# Editing a minibinder against a Micrococcales N-acetyltransferase

A helical tyrosine, next in sequence to a proline, lies within the site studied on this N-acetyltransferase from Micrococcales. The site also includes strands, a glycine-rich loop and charged helical surfaces. The binder is a helical protein of 74 residues.

Target sequence: MTEPTGEGANDPTDDSPTTIEVVDNPARSRFELLDGGRVIGIASYAVVHAEGGGDGGDVDRVVFFHTEVDPEYEGRGLAGRLADFALSSTVAAGRQIVALCPYIKVYLRRHPEPYAAHVVRPTDADVDAADEAARAAAG

Starting binder sequence: QKYTVRRLLYDLFEDDSPESFYEAFKKVEDPDEAFFREMDNFFRLLRDDDPEAYEEFLEKFEAAYLLYLERKRR

A model of the two together, with the target as the first chain:
């Protein structure tokens, strides 16, 4: 009988029985769009760790290098939801954003707030890390 | 070649003029199936999410690619 106040008003899982979710999968170094547990989109990243006294600075960087969404799921704005969640999560973790993925780079250009202060230019190490991660994912 | 594609894609979006795209195409010795697959994926995502940006970038990309093809024919 009693519904808890406020809980039924804003929970994304309450909007649809088969709600598409966005999650971080650090074990696979990617953010995922899930439809009933099935991965239907990804935003792949490599984390470049800050090393003491090094040229990489003192803050971890999340290097986004590939984004895709299953073509059967087009027309729903899912790439934007994925980007927003991935970038928001990165900022919330106190990390910097490196946008090697062209979709993420354009997304940031079109939606600079609140992410712009956290975006940095790629270093050679960032590019190397992304290339290594892409090869590992292919193999 | 894959190293070239990721750096190329980043450079393309620093300065999005057709001339900048053309210069970037020249850096890829042979823009191949993998490069165009990545670009197709990008445009598909963009069309779905931001049709205005899609039209803008598609126009610039097509202009640059036509210029590249004309230079290649010489």

All structures and outcomes here are computed, not measured. Each design edits the baseline, the best binder so far, and is compared with it. Edited residues always belong to the binder.

## Design 1

Consider Asp16 to Ser with Leu45 to His. Relative to the baseline, predicted affinity is greatly lowered. Loop residue Asp16 had a salt bridge to target Arg109, while Leu45, in helix 3, lay against target Thr67, Glu68, Val69, Ala79 and Tyr103. Polar histidine may suit that patch poorly, but the new complex cannot be modelled reliably enough to tell.

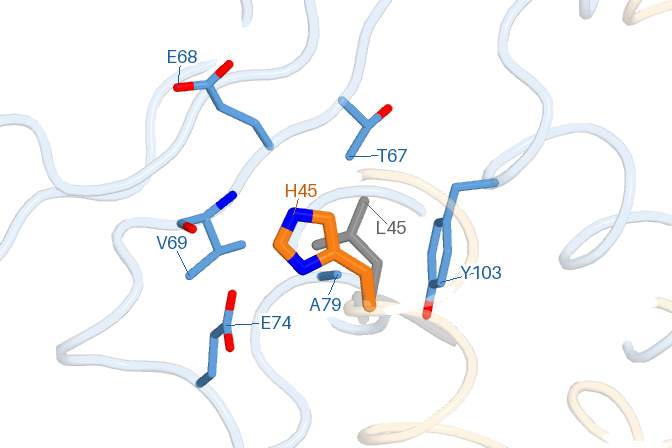
Leu45 to His near target Thr67, Val69 and Tyr103, with the old side chain gray, the new one orange and target residues blue. Dashes in these pictures mark polar contacts in a single prediction; the description keeps to bonds found in a majority of the models.

## Design 2

Arg6 to Pro and Leu45 to Phe bring a predicted loss in complex formation. In helix 1, Arg6 touched target Phe65 and paired with Asp131; proline meets only Ala130 and may strain the helix. Phe45 keeps leucine's partners, although binder Asp48 stops packing against target Glu74. Either edit could be responsible.

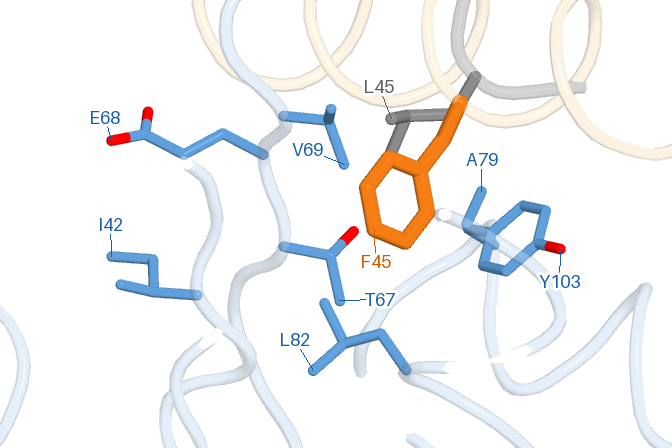
Leu45 to Phe among target Thr67, Val69, Ala79 and Tyr103.

## Design 3

Consider Gln1 to Ser, Tyr3 to Lys and Asp16 to Glu, which together are predicted to improve binding. Neither Ser1 nor Lys3 holds a steady contact. The longer Glu16 lies against target Lys105 and Arg109, moving its salt bridge to Lys105. Binder Thr4 gains a hydrogen bond to target Asp131, and binder Arg7 pairs with target Asp124, so helix 1 may sit better. This becomes the baseline.

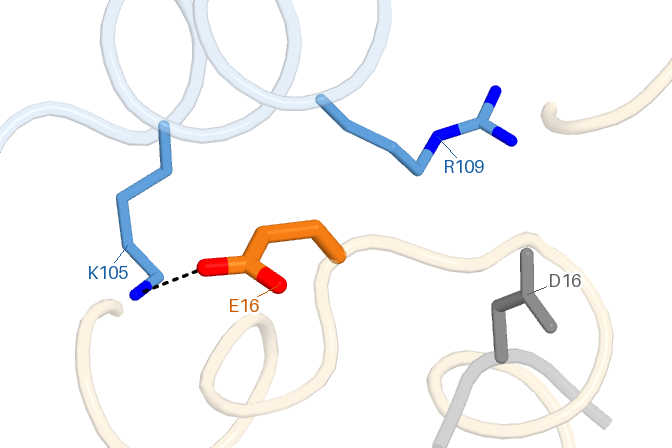
Asp16 to Glu beside target Lys105 and Arg109, with the old binder laid onto the new pose.

## Design 4

Thr4 to Lys with Phe13 to Met merits a look because it impairs modelled binding. Lys4 gives up threonine's hydrogen bond to target Asp131. Met13 still touches target Pro102, Lys105 and Val106, but a flexible chain may fill this surface less well than a ring. Binder Glu16 also loses target Lys105.

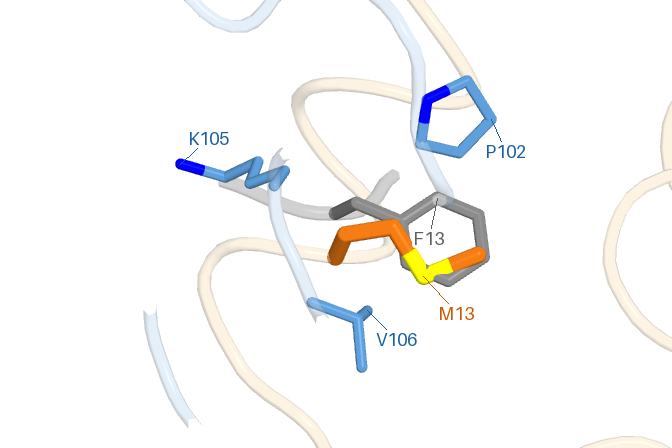
Phe13 to Met against target Pro102, Lys105 and Val106.

## Design 5

Take Leu45 to Ser with Phe57 to Ile. Predicted affinity falls below the baseline's. Of leucine's partners on the target, serine retains only Tyr103, probably leaving a gap. In helix 4, Ile57 merely grazes target Val106, where phenylalanine had packed.

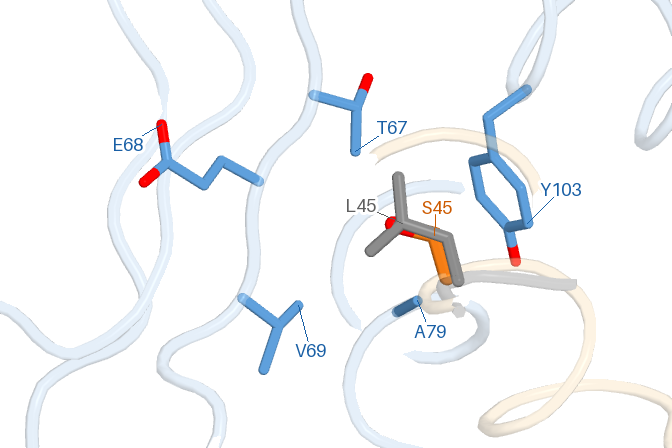
Leu45 to Ser near target Thr67, Glu68, Val69, Ala79 and Tyr103.

## Design 6

Ser17 to Thr and Phe57 to Leu make little difference to predicted complex formation. Position 17 loses a marginal contact with target Arg109, and Leu57 only brushes target Val106. That contact therefore seems dispensable, which points toward Ser45 as the cost in design 5. The baseline stays.

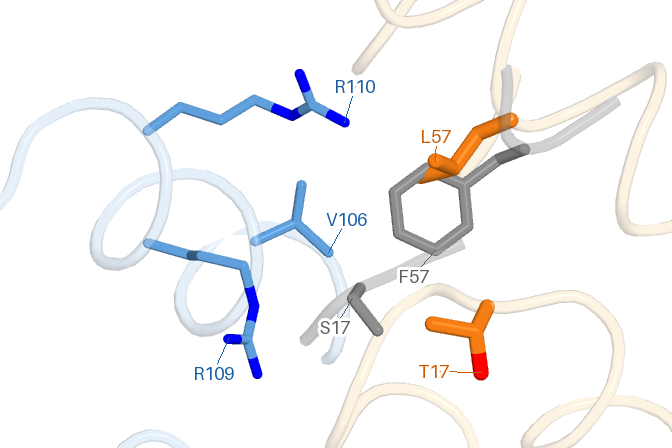
Phe57 to Leu and Ser17 to Thr near target Val106, Arg109 and Arg110.

## Design 7

Consider Ser20 to Gly and Ala53 to Leu, which tend to improve binding in the model. Position 20, in helix 2, has no steady contact either way. In helix 4, alanine scarcely reached target Arg110, whereas leucine rests against it, plausibly using the nonpolar stretch of the arginine side chain. Both edits carry forward.

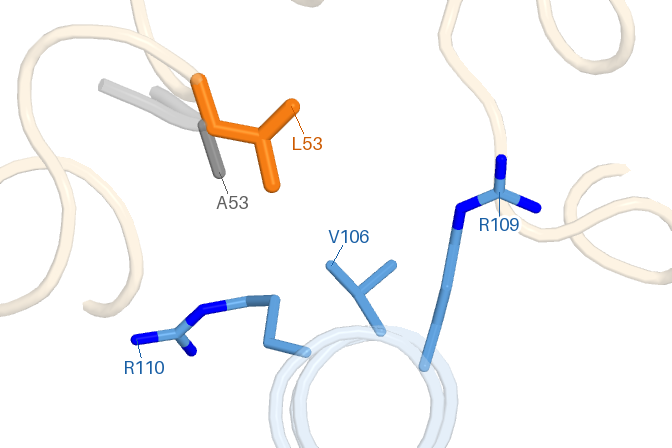
Ala53 to Leu near target Val106, Arg109 and Arg110.

## Design 8

Thr4 to Pro, Leu9 to Gln and Phe25 to Leu are of interest because they impair predicted binding. Pro4 loses the hydrogen bond to target Asp131. Gln9 still meets target Pro102 but offers a polar amide to a nonpolar ring. Position 25 makes no steady target contact, so any effect there is probably indirect.

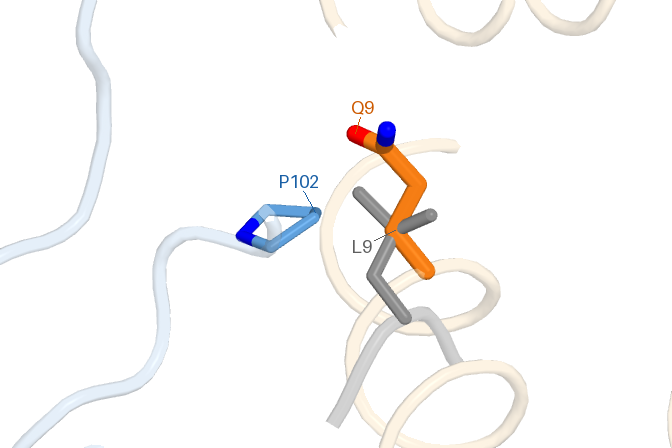
Leu9 to Gln beside target Pro102.

## Design 9

Consider Tyr10 to Arg with Phe13 to Asn. Against the baseline, computed affinity is lowered. Arg10 keeps target Leu100 and Pro122, trades Lys105 for Val127 and pairs with Asp124. Asn13 keeps target Pro102 and gains Lys105 but loses Val106. The new polar contacts apparently do not repay the removal of helix 1's aromatic rings.

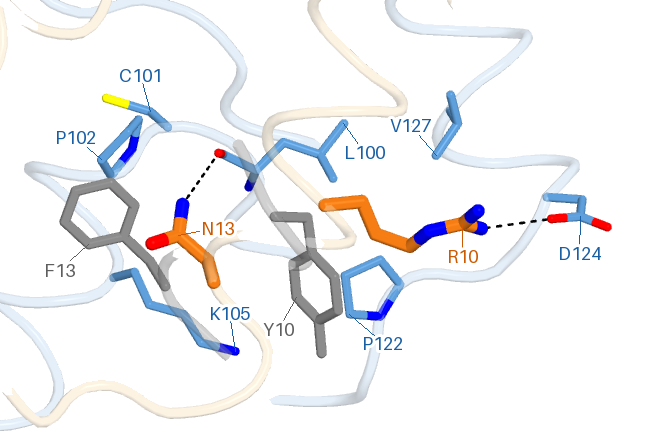
Tyr10 to Arg and Phe13 to Asn near target Leu100, Pro102, Lys105, Pro122 and Asp124.

## Design 10

For Arg6 to Ser, Phe42 to Leu and Phe57 to Arg, the predicted consequence is a large loss. Ser6 touches target Leu100 instead of Phe65. In helix 3, Leu42 keeps target Pro102 and Tyr103 but falls short of Val106. Arg57 also leaves Val106 and brings positive charge close to target Arg109. Binder Arg7 loses its salt bridge to target Asp124 as well.

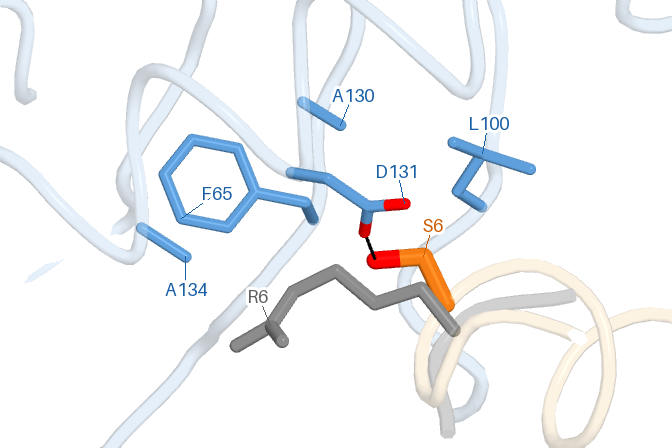
Arg6 to Ser near target Phe65, Leu100 and Asp131.

## Design 11

Consider Asp48 to Tyr and Leu53 to Val, which are expected to worsen binding. Asp48, in helix 3, hydrogen-bonded to the backbone of target Gly75, Arg76 and Gly77. A carboxylate suits such a run of backbone amides, and tyrosine lies against the loop without those bonds. Val53 still touches target Arg110, though binder Asp49 loses its salt bridge there.

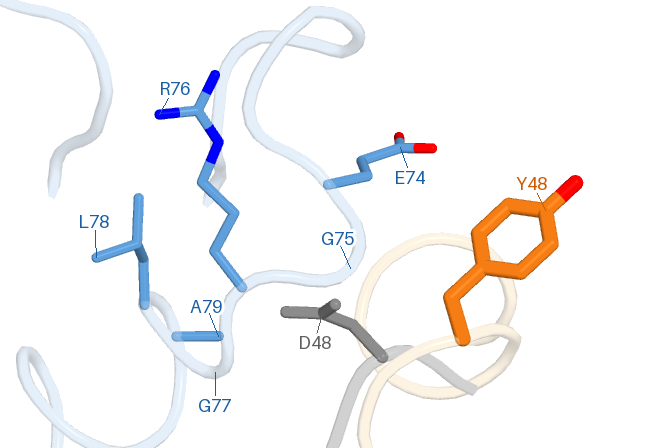
Asp48 to Tyr at the target segment from Glu74 to Ala79.

## Design 12

Arg7 to Ser with Phe42 to Leu deserves attention because it severely impairs predicted binding. Ser7 loses both the salt bridge to target Asp124 and the packing on Val127. Leu42 again misses target Val106. Design 10 shares the loss of that salt bridge and that Val106 contact, so the two causes cannot be separated.

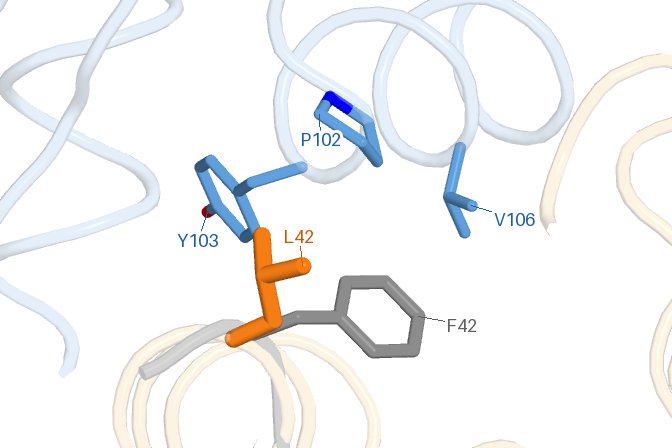
Phe42 to Leu against target Pro102, Tyr103 and Val106.

## Design 13

Take Arg6 to Phe with Glu16 to Gly. Predicted affinity is raised. Arg6 packed only on target Phe65, while phenylalanine also reaches Leu100, Val127, Ala130 and Asp131, a mostly nonpolar patch suited to a ring. Gly16 gives up the salt bridge to target Lys105. Binder Lys3 settles against target Val127 and Asp128, while binder Thr4 leaves target Asp131. Phe6 is the likelier source of the gain, and both edits enter the baseline.

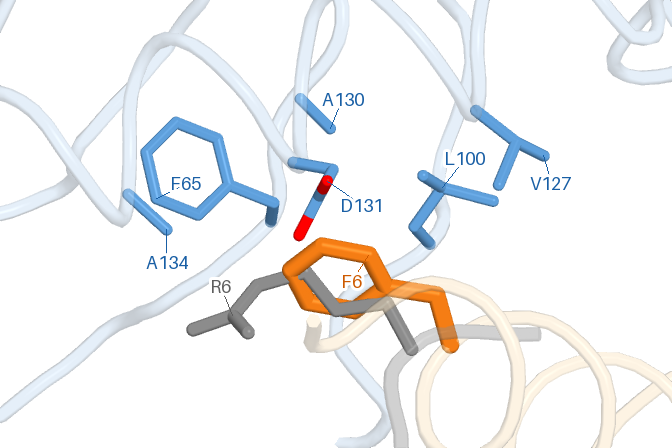
Arg6 to Phe among target Phe65, Leu100, Val127, Ala130 and Asp131.

## Design 14

Lys2 to Phe and Gly16 to Glu yield a loss in modelled complex formation. Near the N-terminus, Phe2 keeps a backbone hydrogen bond to target Asp131 and adds packing on Ala134 and Arg135. Glu16 pairs with target Arg109 and Arg110. However, binder Glu14, Asp15 and Ser17 lose contacts with target Lys105 or Arg109, suggesting that glycine now lets this loop fit better.

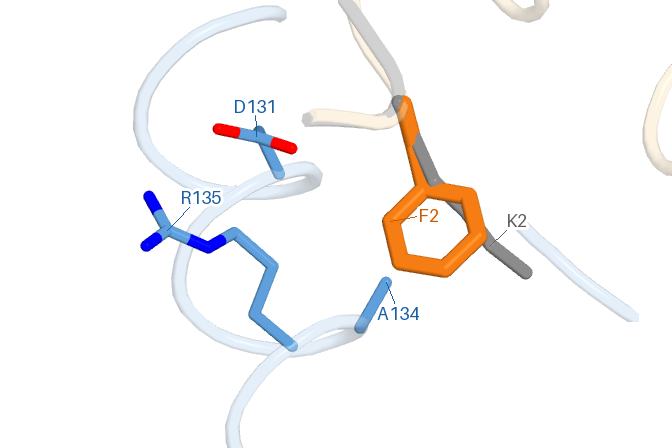
Lys2 to Phe near target Asp131, Ala134 and Arg135.

## Design 15

Consider Val5 to Leu and Phe57 to Leu, which leave predicted binding about where it was. Position 5, in helix 1, has no steady contact before or after. Leu57 lets go of target Val106, again at little apparent cost. Neither edit is kept.

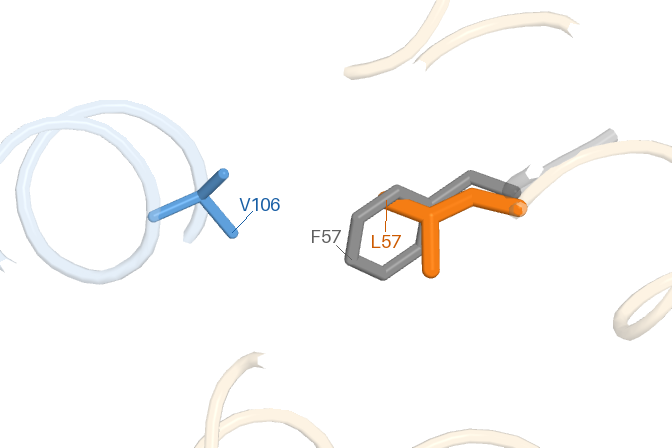
Phe57 to Leu near target Val106.

## Design 16

Lys2 to Phe with Glu29 to Asp merits a look because it hardly moves computed binding. Phe2 again adds target Ala134 and Arg135, and loop position 29 makes no steady contact. The extra packing seems to add little, which implicates Glu16 in design 14. The baseline is unchanged.

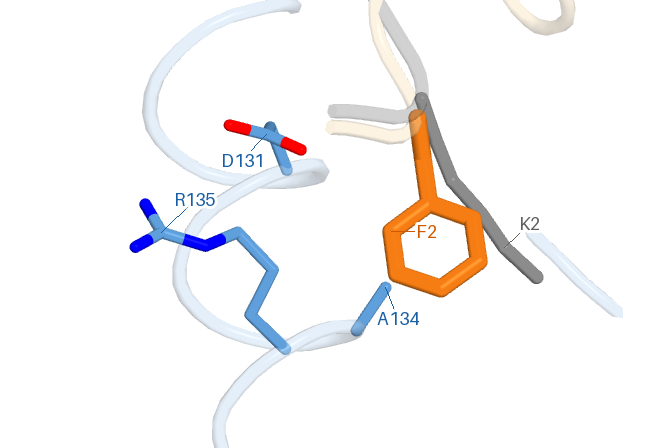
Lys2 to Phe beside target Asp131, Ala134 and Arg135.

## Design 17

Consider Leu58 to Lys with Arg73 to Ser. Predicted affinity is neither appreciably raised nor lowered. Neither position, in helix 4 and the C-terminal tail respectively, contacts the target steadily before or after. The edits are not retained.

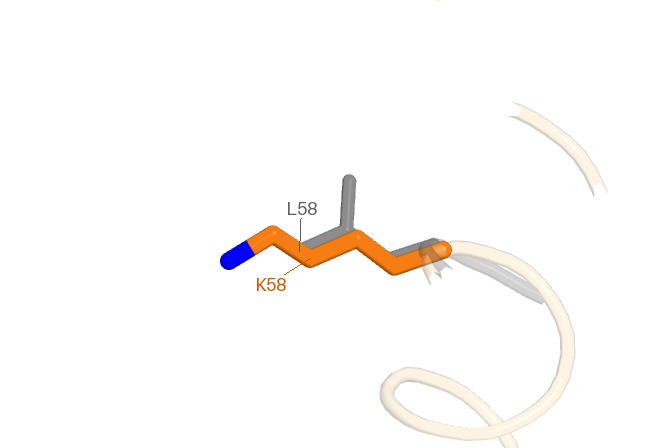
Leu58 to Lys, with no target residue close enough to draw.

## Design 18

Lys2 to Phe, Gly16 to Glu and Arg47 to Lys bring a large predicted loss. Phe2 and the loop around position 16 behave much as in design 14, although Glu16 pairs only with target Arg109. Position 47, in helix 3, has no steady contact with either side chain. The contacts do not clearly explain the deeper drop.

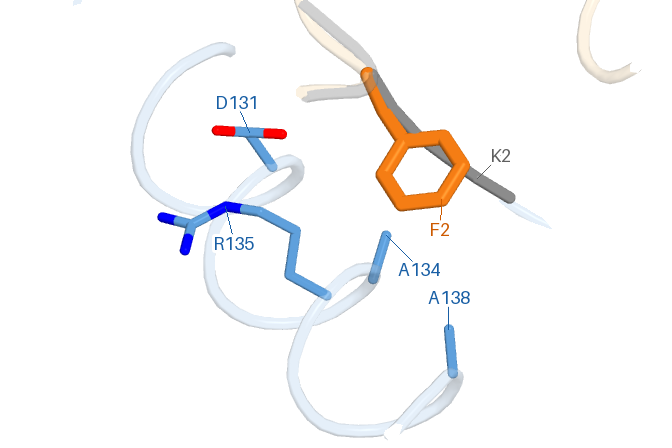
Lys2 to Phe near target Asp131, Ala134, Arg135 and Ala138.

## The best design

Design 13 is the best overall, with a confidently modelled interface and far better predicted binding than the start. It carries Ser1, Lys3, Phe6, Gly16, Gly20 and Leu53.

Final binder sequence: SKKTVFRLLYDLFEDGSPEGFYEAFKKVEDPDEAFFREMDNFFRLLRDDDPELYEEFLEKFEAAYLLYLERKRR

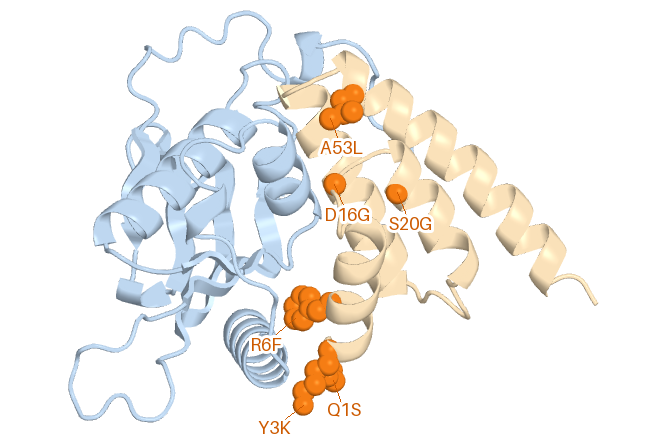
The final complex, with the target pale blue, the binder pale orange and side chains that differ from the start as orange spheres.

## What the target wants

Every design combines edits, so preferences at single positions are inferences. In helix 1, the predictions favor aromatic rings: Phe6 by target Phe65, Leu100 and Val127, Tyr10 on target Leu100 and Pro122, and Phe13 on target Pro102 and Val106. They also favor nonpolar Leu9 at target Pro102 and positive Arg7 opposite target Asp124.

In helix 3, they favor Phe42 across target Pro102, Tyr103 and Val106, Leu45 between the target's Thr67 to Val69 strand and Tyr103, and the Asp48 carboxylate at the target's glycine-rich loop. Beyond that, they favor leucine at binder position 53 against target Arg110 and, alongside Phe6, glycine at binder position 16. Position 57 tolerates leucine, and position 2 tolerates phenylalanine.

The predictions argue against proline in helix 1, polar replacements at nonpolar contacts, shortening Arg7 or Phe42, replacing Asp48 with a bulky ring, and placing positive charge beside target Arg109. An added salt bridge does not reliably improve predicted binding when it comes at the expense of packing or backbone hydrogen bonds.